Scientist: The target is a fungal DUF1748-domain-containing protein: MTFGKIIHLSFDLVLVSTVLAGVKRSTGLVIKTEDIGSSDIRYAVDRYLGVGEWVLDASVTYMSNSPYFTRKR

The starting antibody Fv, numbered sequentially along each chain, is: VH: EVQLVQSGAEVKKPGSSVKVSCKASGGDFSIYYFSWVRQAPGQGLEWMGAILPLASGLNYAQKFQGRVTITADESTSTAYMELSSLRSEDTAVYYCARSITSFRPLDYWGQGTLVTVSS VL: NFMLTQPHSVSESPGKTVTISCTRSSGSIRSNQVQWYQQRPGSAPTTVIYENTKRPSGVPDRFSGSIDSSSNSASLTISGLKTEDEADYYCQSTETIDLVKIFGGGTKLTVL

Backbone model:
């Protein structure tokens, strides 16, 4: 796997996690992590999903304090 | 392990300001949200606002907009809350509390700082 | 922003079960996750339920949380009540649009 492919994959994984966090926030729909048999894999998936939640939240916080964004009601 | 230590109790006159500190230890300071929550005697919890130091991002409850200033000093791992134009109804215990995101629980709380506003 | 309404007080005997309600004034209870905090006299609050139903490490399994769309409310249920459960309990949610944290008015639990 080339270095460029690793960077693209990492970026895509963060984007996917962030989209999943957005879906959870707007609809409540989540991956059924309880169906994962391995406790180690379940832990890793929960940590991965947590990355997207943090990225989404930090992005909203940053944008809320930026003059380039406004909140519509 | 994670500990939030607040500054001591204060007695203030109406119209003055108070600045309460919250020193965090036992974790990375910049990536956590630090909220300020107050509790008047015999009353419930009231959220005032929060800061995410890494993004310099601030959120304030609308009730306190214009009177509250929340800051953070990364070099000392300390969050501050300053409330101006104090009134007697601002008499309360002021807590700082930490969460990983705005939607996660406030898992670590300071000991509270009693601020008494009296003439 | 929405409000969260709790009963002012509830009481029950040791060993029994109590349920504390938290009713949301506008929008769906399902839209924002509910946390529950326990506050003993003279102490800061501690988390007993997060994400509607989950318990932090160290919280006994006799504490449980639920939500009900038909009544637009969340509930904290404490079974096998102990005298040490006597405390004030607060529900809390975060508004999605402005990230404001909203607390319920609090419920004093008395264990007689």
């Amino acid at each position: 796997m080339t270095f460029g492919k690793i960077i693209h994959l990492s970026f895509d994984l963060v984007l996917v996690s962030t989209v999943l966090a957005g879906v959870k926030r707007s609809t409540g729909l989540v991956i059924k992590t309880e169906d994962i048999g391995s406790s180690d894999i379940r832990y890793a998936v929960d940590r991965y999903l947590g990355v997207g939640e943090w990225v989404l939240d930090a992005s909203v916080t940053y944008m809320s304090n930026s003059p380039y964004f406004t909140r519509k009601r | 392990e994670v500990q939030l230590v607040q500054s001591g109790a204060e007695v203030k006159k109406p119209g003055s300001s108070v600045k309460v500190s919250c020193k965090a230890s036992g974790g990375d300071f910049s990536i956590y949200y630090f909220s300020w929550v107050r509790q008047a005697p015999g009353q419930g919890l009231e959220w005032m606002g929060a800061i995410l130091p890494l993004a310099s991002g601030l959120n304030y409850a609308q009730k306190f907009q214009g009177r509250v200033t929340i800051t953070a000093d990364e070099s000392t791992s300390t969050a501050y809350m300053e409330l101006s134009s104090l009134r007697s109804e601002d008499t309360a215990v002021y807590y700082c509390a930490r969460s990983i995101t705005s939607f996660r629980p406030l898992d670590y709380w300071g000991q509270g700082t009693l601020v008494t506003v009296s003439s | 922003n929405f409000m969260l309404t709790q009963p002012h007080s509830v009481s029950e005997s040791p060993g029994k079960t109590v349920t504390i309600s938290c009713t949301r004034s506008s929008g769906s209870i399902r839209s924002n996750q509910v946390q529950w905090y326990q506050q003993r006299p003279g102490s800061a609050p501690t988390t007993v339920i997060y994400e509607n139903t989950k318990r932090p490490s160290g919280v006994p399994d006799r504490f449980s949380g639920s939500i009900d769309s038909s009544s637009n409310s969340a509930s904290l249920t404490i079974s096998g009540l102990k005298t040490e459960d006597e405390a004030d309990y607060y529900c809390q949610s975060t508004e999605t649009i402005d990230l404001v944290k909203i607390f319920g008015g609090g419920t004093k639990l008395t264990v007689l």

Colleague: All the structures and binding outcomes we discuss are computed, not measured.

Scientist: The first trial is VH L54I + VL D98N. What happens?

Colleague: The pair is predicted to be neutral, so the starting design stays. VH Leu54 in CDR-H2 becomes an isomer that branches closer to the backbone, and VL Asp98 in CDR-L3 loses its charge while keeping its size. Neither design has a reliable position on the target, so I can't assign old or new contacts.

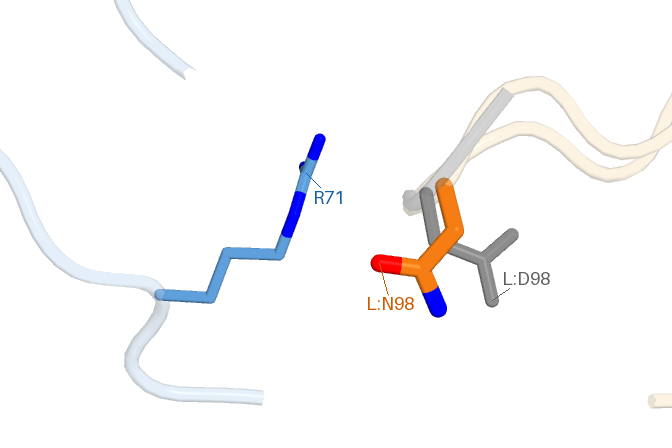
VL D98N is shown with target Arg71, with the old side chain in gray, the new one in orange and the target in blue. Each close-up shows one of several predicted models, with close polar atoms joined by dashes; only those that persist from model to model count as bonds in the text.

Scientist: What about VH S102K, in CDR-H3?

Colleague: The modelled interaction gets weaker, and VH Ser102 is kept. Lysine replaces a small hydroxyl side chain with a long, positively charged one. Either bulk or charge could be responsible, but the placement is uncertain before and after.

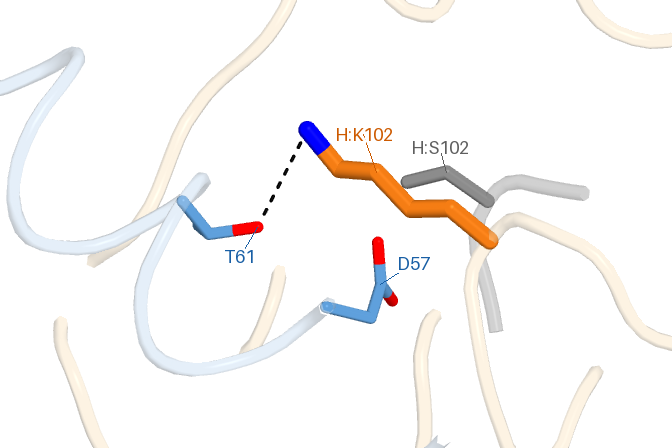
VH S102K is shown with target Asp57 and Thr61.

Scientist: How does VH G57T fare in CDR-H2?

Colleague: It comes out behind the starting design in the prediction. Glycine allows backbone shapes that are difficult for the branched threonine, so the loop may be strained. That is an inference from general chemistry, with no dependable contacts to support it.

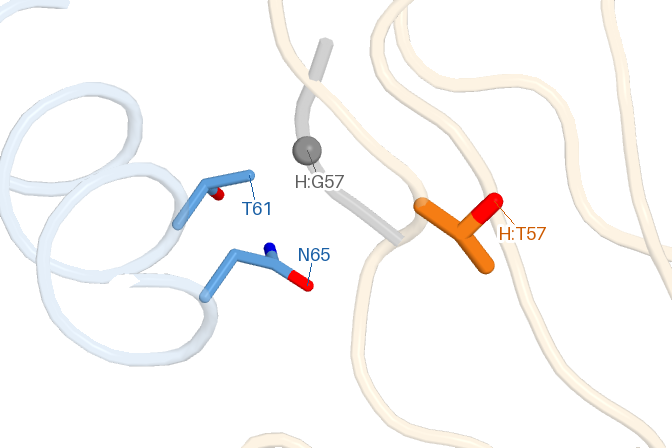
VH G57T appears with target Thr61 and Asn65.

Scientist: And VL T96D + I97E, side by side in CDR-L3?

Colleague: Together they come out about level in the prediction and are not kept. Two acidic side chains replace a polar one and a hydrophobic one. Despite that considerable change in chemistry, it remains unclear how the antibody would sit on the target.

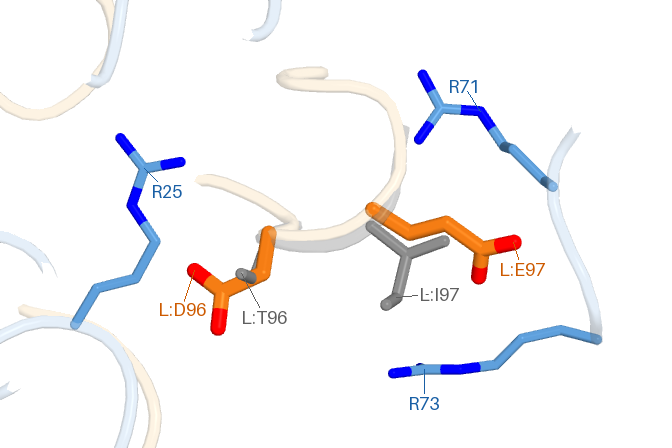
VL T96D + I97E is drawn with target Arg25, Arg71 and Arg73.

Scientist: What does VH R104S do?

Colleague: This substitution is predicted to be deleterious, so VH Arg104 stays. Serine takes both reach and positive charge away from this CDR-H3 position. One or both may matter, although neither model is certain enough to identify a partner on the target.

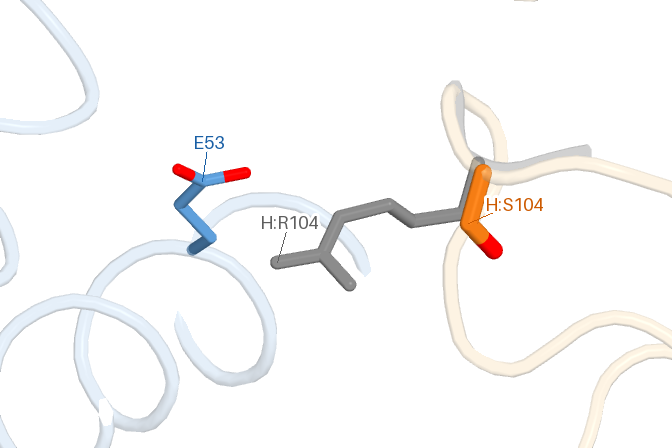
VH R104S is shown with target Glu53.

Scientist: Suppose two loops change together, with VH G57N + F103D?

Colleague: The modelled interaction is about as strong as before, and the pair is set aside. CDR-H2 gains an amide, while CDR-H3 trades an aromatic ring for an acid, and the placement stays unresolved. Asparagine adopts glycine-like backbone shapes more readily than threonine, which could explain the contrast with VH G57T. The two substitutions might also offset each other.

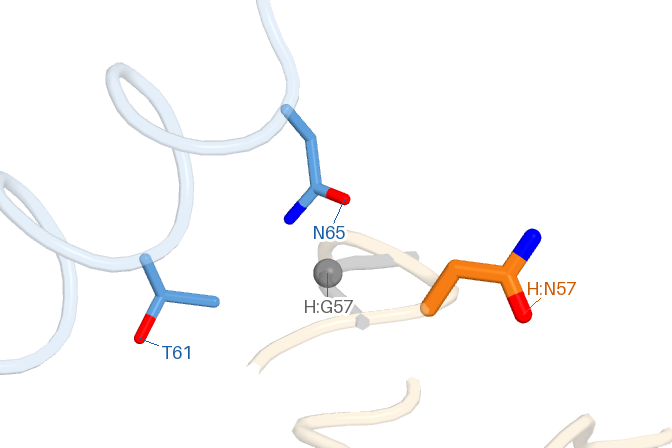
VH G57N appears with target Thr61 and Asn65.

Scientist: What about VL T96D on its own?

Colleague: It is predicted to be neutral, as it is alongside VL I97E, and is not kept. The starting design seems indifferent to an acid at this CDR-L3 position, but there are no trustworthy contacts to say why.

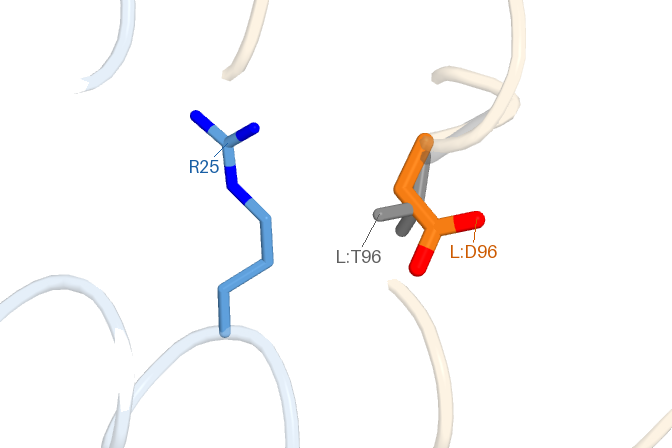
VL T96D is drawn with target Arg25.

Scientist: In the same loop, how does VL T96S + D98T compare?

Colleague: It roughly ties with the starting design in the prediction, so neither substitution carries forward. Serine trims a methyl group from VL position 96, and threonine removes the charge at VL position 98. With small hydroxyl side chains at both, the antibody still has no well-defined place on the target.

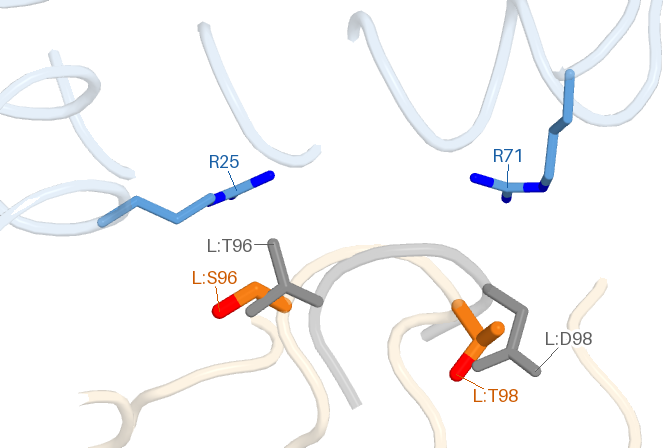
VL T96S + D98T is shown with target Arg25 and Arg71.

Scientist: What comes of VH S56G + R104E?

Colleague: The modelled interaction gets weaker, and the pair is dropped. CDR-H2 loses a small side chain, and a charge in CDR-H3 is reversed. The result agrees with VH R104S in suggesting that the arginine is useful, but the glycine could contribute too, and the structures are too uncertain to separate them.

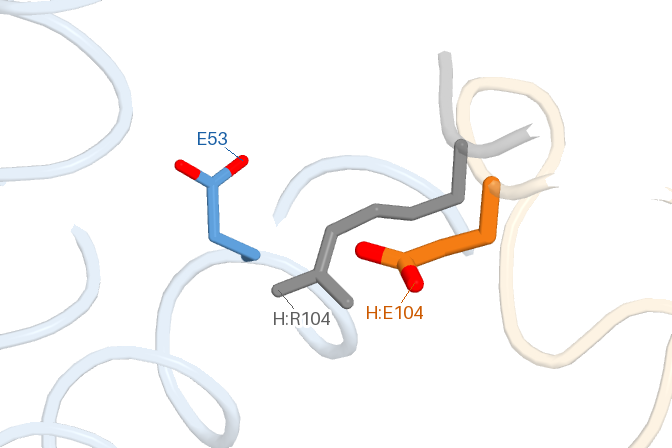
VH R104E appears with target Glu53.

Scientist: And VH S56T + S102D?

Colleague: That combination is predicted to be neutral, leaving the start as the best design so far. It adds a methyl group in CDR-H2 and a negative charge in CDR-H3. VH position 102 may accept a short acid more easily than a long lysine, though the accompanying substitution and the unsettled placement make that tentative.

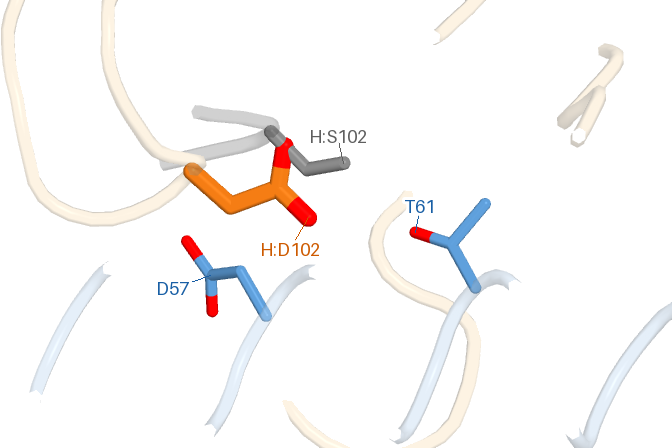
VH S102D is drawn with target Asp57 and Thr61.

Scientist: What happens with VL L99R, in CDR-L3?

Colleague: The modelled interaction gets much stronger, and this becomes the best design so far. With leucine there is no reliable placement, whereas with arginine the complex is confidently modelled. VL Arg99 forms a salt bridge with target Asp57, lies against target Val60 and Thr61, and hydrogen-bonds to that threonine.

Arginine seems to suit this stretch of helix because an acid, a hydroxyl and nonpolar groups lie about a turn apart. Its long stem offers packing surface, while its charged tip can make polar contacts that leucine cannot.

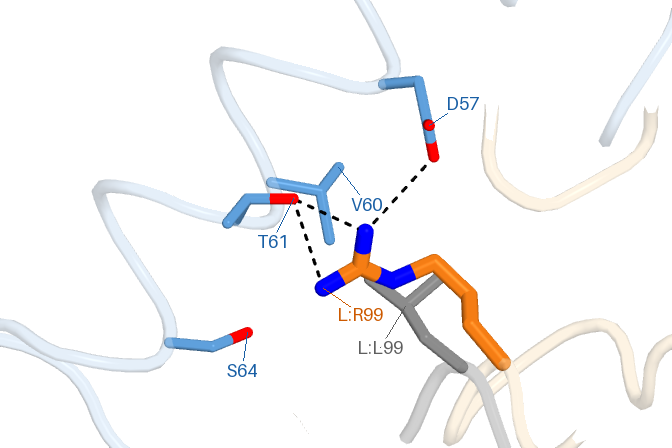
VL L99R is shown with target Asp57, Val60, Thr61 and Ser64.

Scientist: With VL Arg99 in place, what does VH I100F do?

Colleague: It comes out ahead in the prediction and is carried forward. In CDR-H3, VH Ile100 rests against target Trp54, and phenylalanine keeps the same partner. The gain may therefore come from a better fit, since a flat aromatic ring can offer tryptophan a broader surface than isoleucine does.

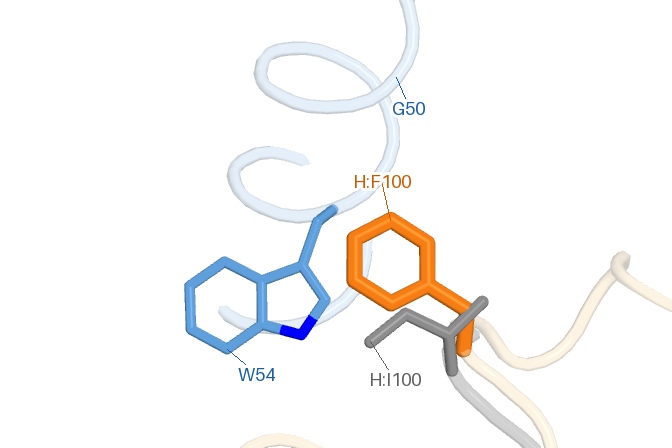
VH I100F appears with target Gly50 and Trp54.

Scientist: Further along that loop, how about VH F103Y?

Colleague: The modelled interaction is essentially unchanged from the best design so far, so phenylalanine stays. VH Phe103 lies against target Arg25 and Asp57. Tyrosine preserves both contacts and adds a hydrogen bond to target Arg25, while VL Arg99 no longer sits near that like charge.

Both changes sound helpful, so the contacts don't explain the tie. One possibility is that the new hydrogen bond only repays the cost of giving up bonds to water.

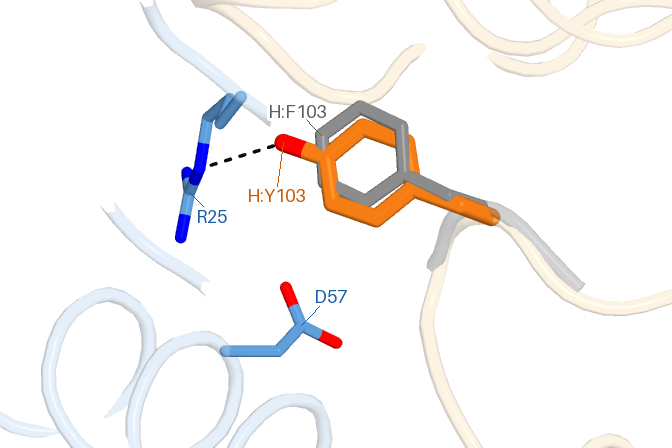
VH F103Y is drawn with target Arg25 and Asp57.

Scientist: What is the outcome of VH A55F + L58T, in CDR-H2?

Colleague: The pair is predicted to be beneficial, and both substitutions join the best design so far. VH Ala55 touches target Tyr62, and the larger phenylalanine reaches target Ala58 as well. VH Leu58 hydrogen-bonds through its backbone to target Asn65, and threonine keeps that bond while adding another through its side chain.

Elsewhere, VL Thr96 loses a backbone hydrogen bond to target Arg25, and VL Arg99 is no longer close to that positive charge. Wider coverage of the helix and the extra polar contact are both plausible reasons for the gain, but neither substitution is tried alone, so neither can take the credit.

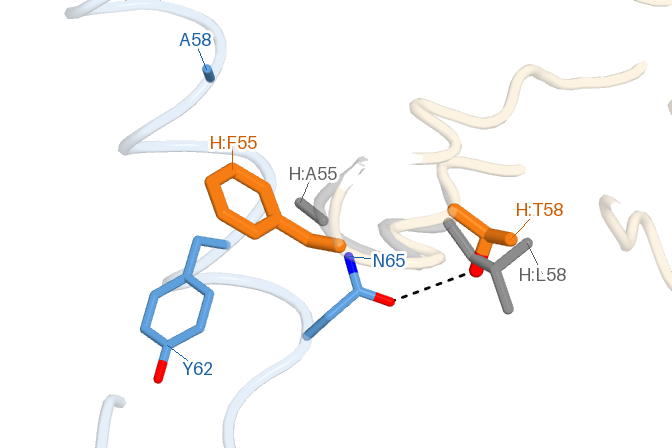
VH A55F + L58T is shown with target Ala58, Tyr62 and Asn65.

Scientist: On that design, what does VH F103E do?

Colleague: It comes out behind in the prediction, so VH Phe103 is retained. The CDR-H3 ring sits against target Arg25 and Asp57, whereas glutamate only grazes them and forms no salt bridge with the arginine. The effects spread to CDR-L3: VL Thr96 loses its packing against target Arg25, and VL Arg99 loses its contact with target Val60 and its hydrogen bond to target Thr61. VL Arg99 also lies near target Arg25 again.

A new backbone hydrogen bond from VL Ile97 to target Arg71 apparently does not compensate. I infer that a ring helps support this interface, which fits the tolerance of tyrosine. The neutral trial containing VH F103D involves a second substitution and a design with no settled interface to disrupt.

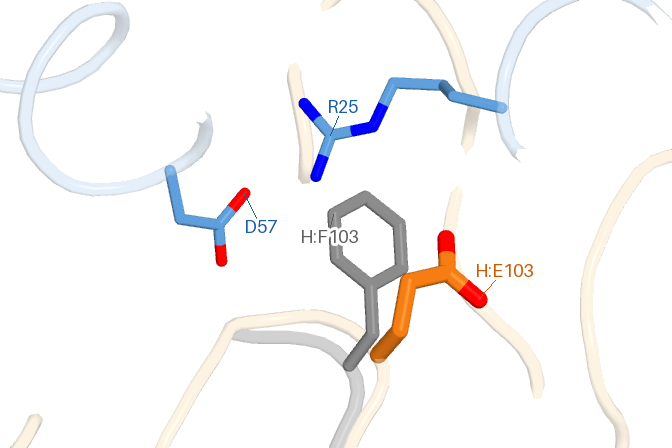
VH F103E appears with target Arg25 and Asp57.

Scientist: Which design is the best overall?

Colleague: The one carrying VH A55F + L58T + I100F and VL L99R, which comes out far ahead of the start in the prediction and has a confidently modelled interface. Its sequence is: VH: EVQLVQSGAEVKKPGSSVKVSCKASGGDFSIYYFSWVRQAPGQGLEWMGAILPLFSGTNYAQKFQGRVTITADESTSTAYMELSSLRSEDTAVYYCARSFTSFRPLDYWGQGTLVTVSS VL: NFMLTQPHSVSESPGKTVTISCTRSSGSIRSNQVQWYQQRPGSAPTTVIYENTKRPSGVPDRFSGSIDSSSNSASLTISGLKTEDEADYYCQSTETIDRVKIFGGGTKLTVL

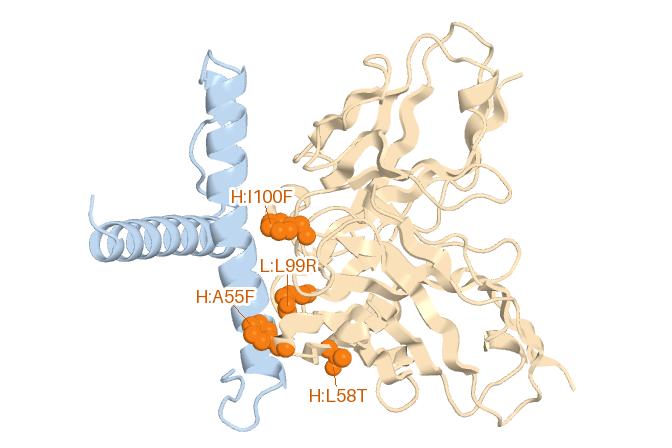
The whole final complex is shown with the target in pale blue, the binder in pale orange and the side chains that differ from the start as orange spheres.

Scientist: So what does this target want from a binder?

Colleague: The predictions favor covering the target's helical surface from Gly50 to Asn65, with polar contacts centered on target Asp57 and Thr61. The clearest preference is for arginine at VL position 99, which engages both. VH Tyr33 also hydrogen-bonds to both, though no trial varies it, and VH Ser102 bonds to target Asp57. VH Arg104 forms a salt bridge with target Glu53 in the final model, which may explain why replacing it fares poorly.

Around that center, they favor aromatic packing: VH Phe100 against target Gly50 and Trp54, and phenylalanine or tyrosine at VH position 103 against target Arg25 and Asp57. VH Ile31, Leu54 and Thr101 also surround the target's tryptophan. Toward target Tyr62 and Asn65, the ring of VH Phe55 and the hydroxyl of VH Thr58 are favored as a pair.

The substitutions tried at VL positions 96 to 98 make little predicted difference, but only on the starting design, so they may not be harmless in the final one. The predictions argue against threonine at VH position 57, lysine at VH position 102, glutamate at VH position 103, and giving up the long, positive side chain of VH Arg104.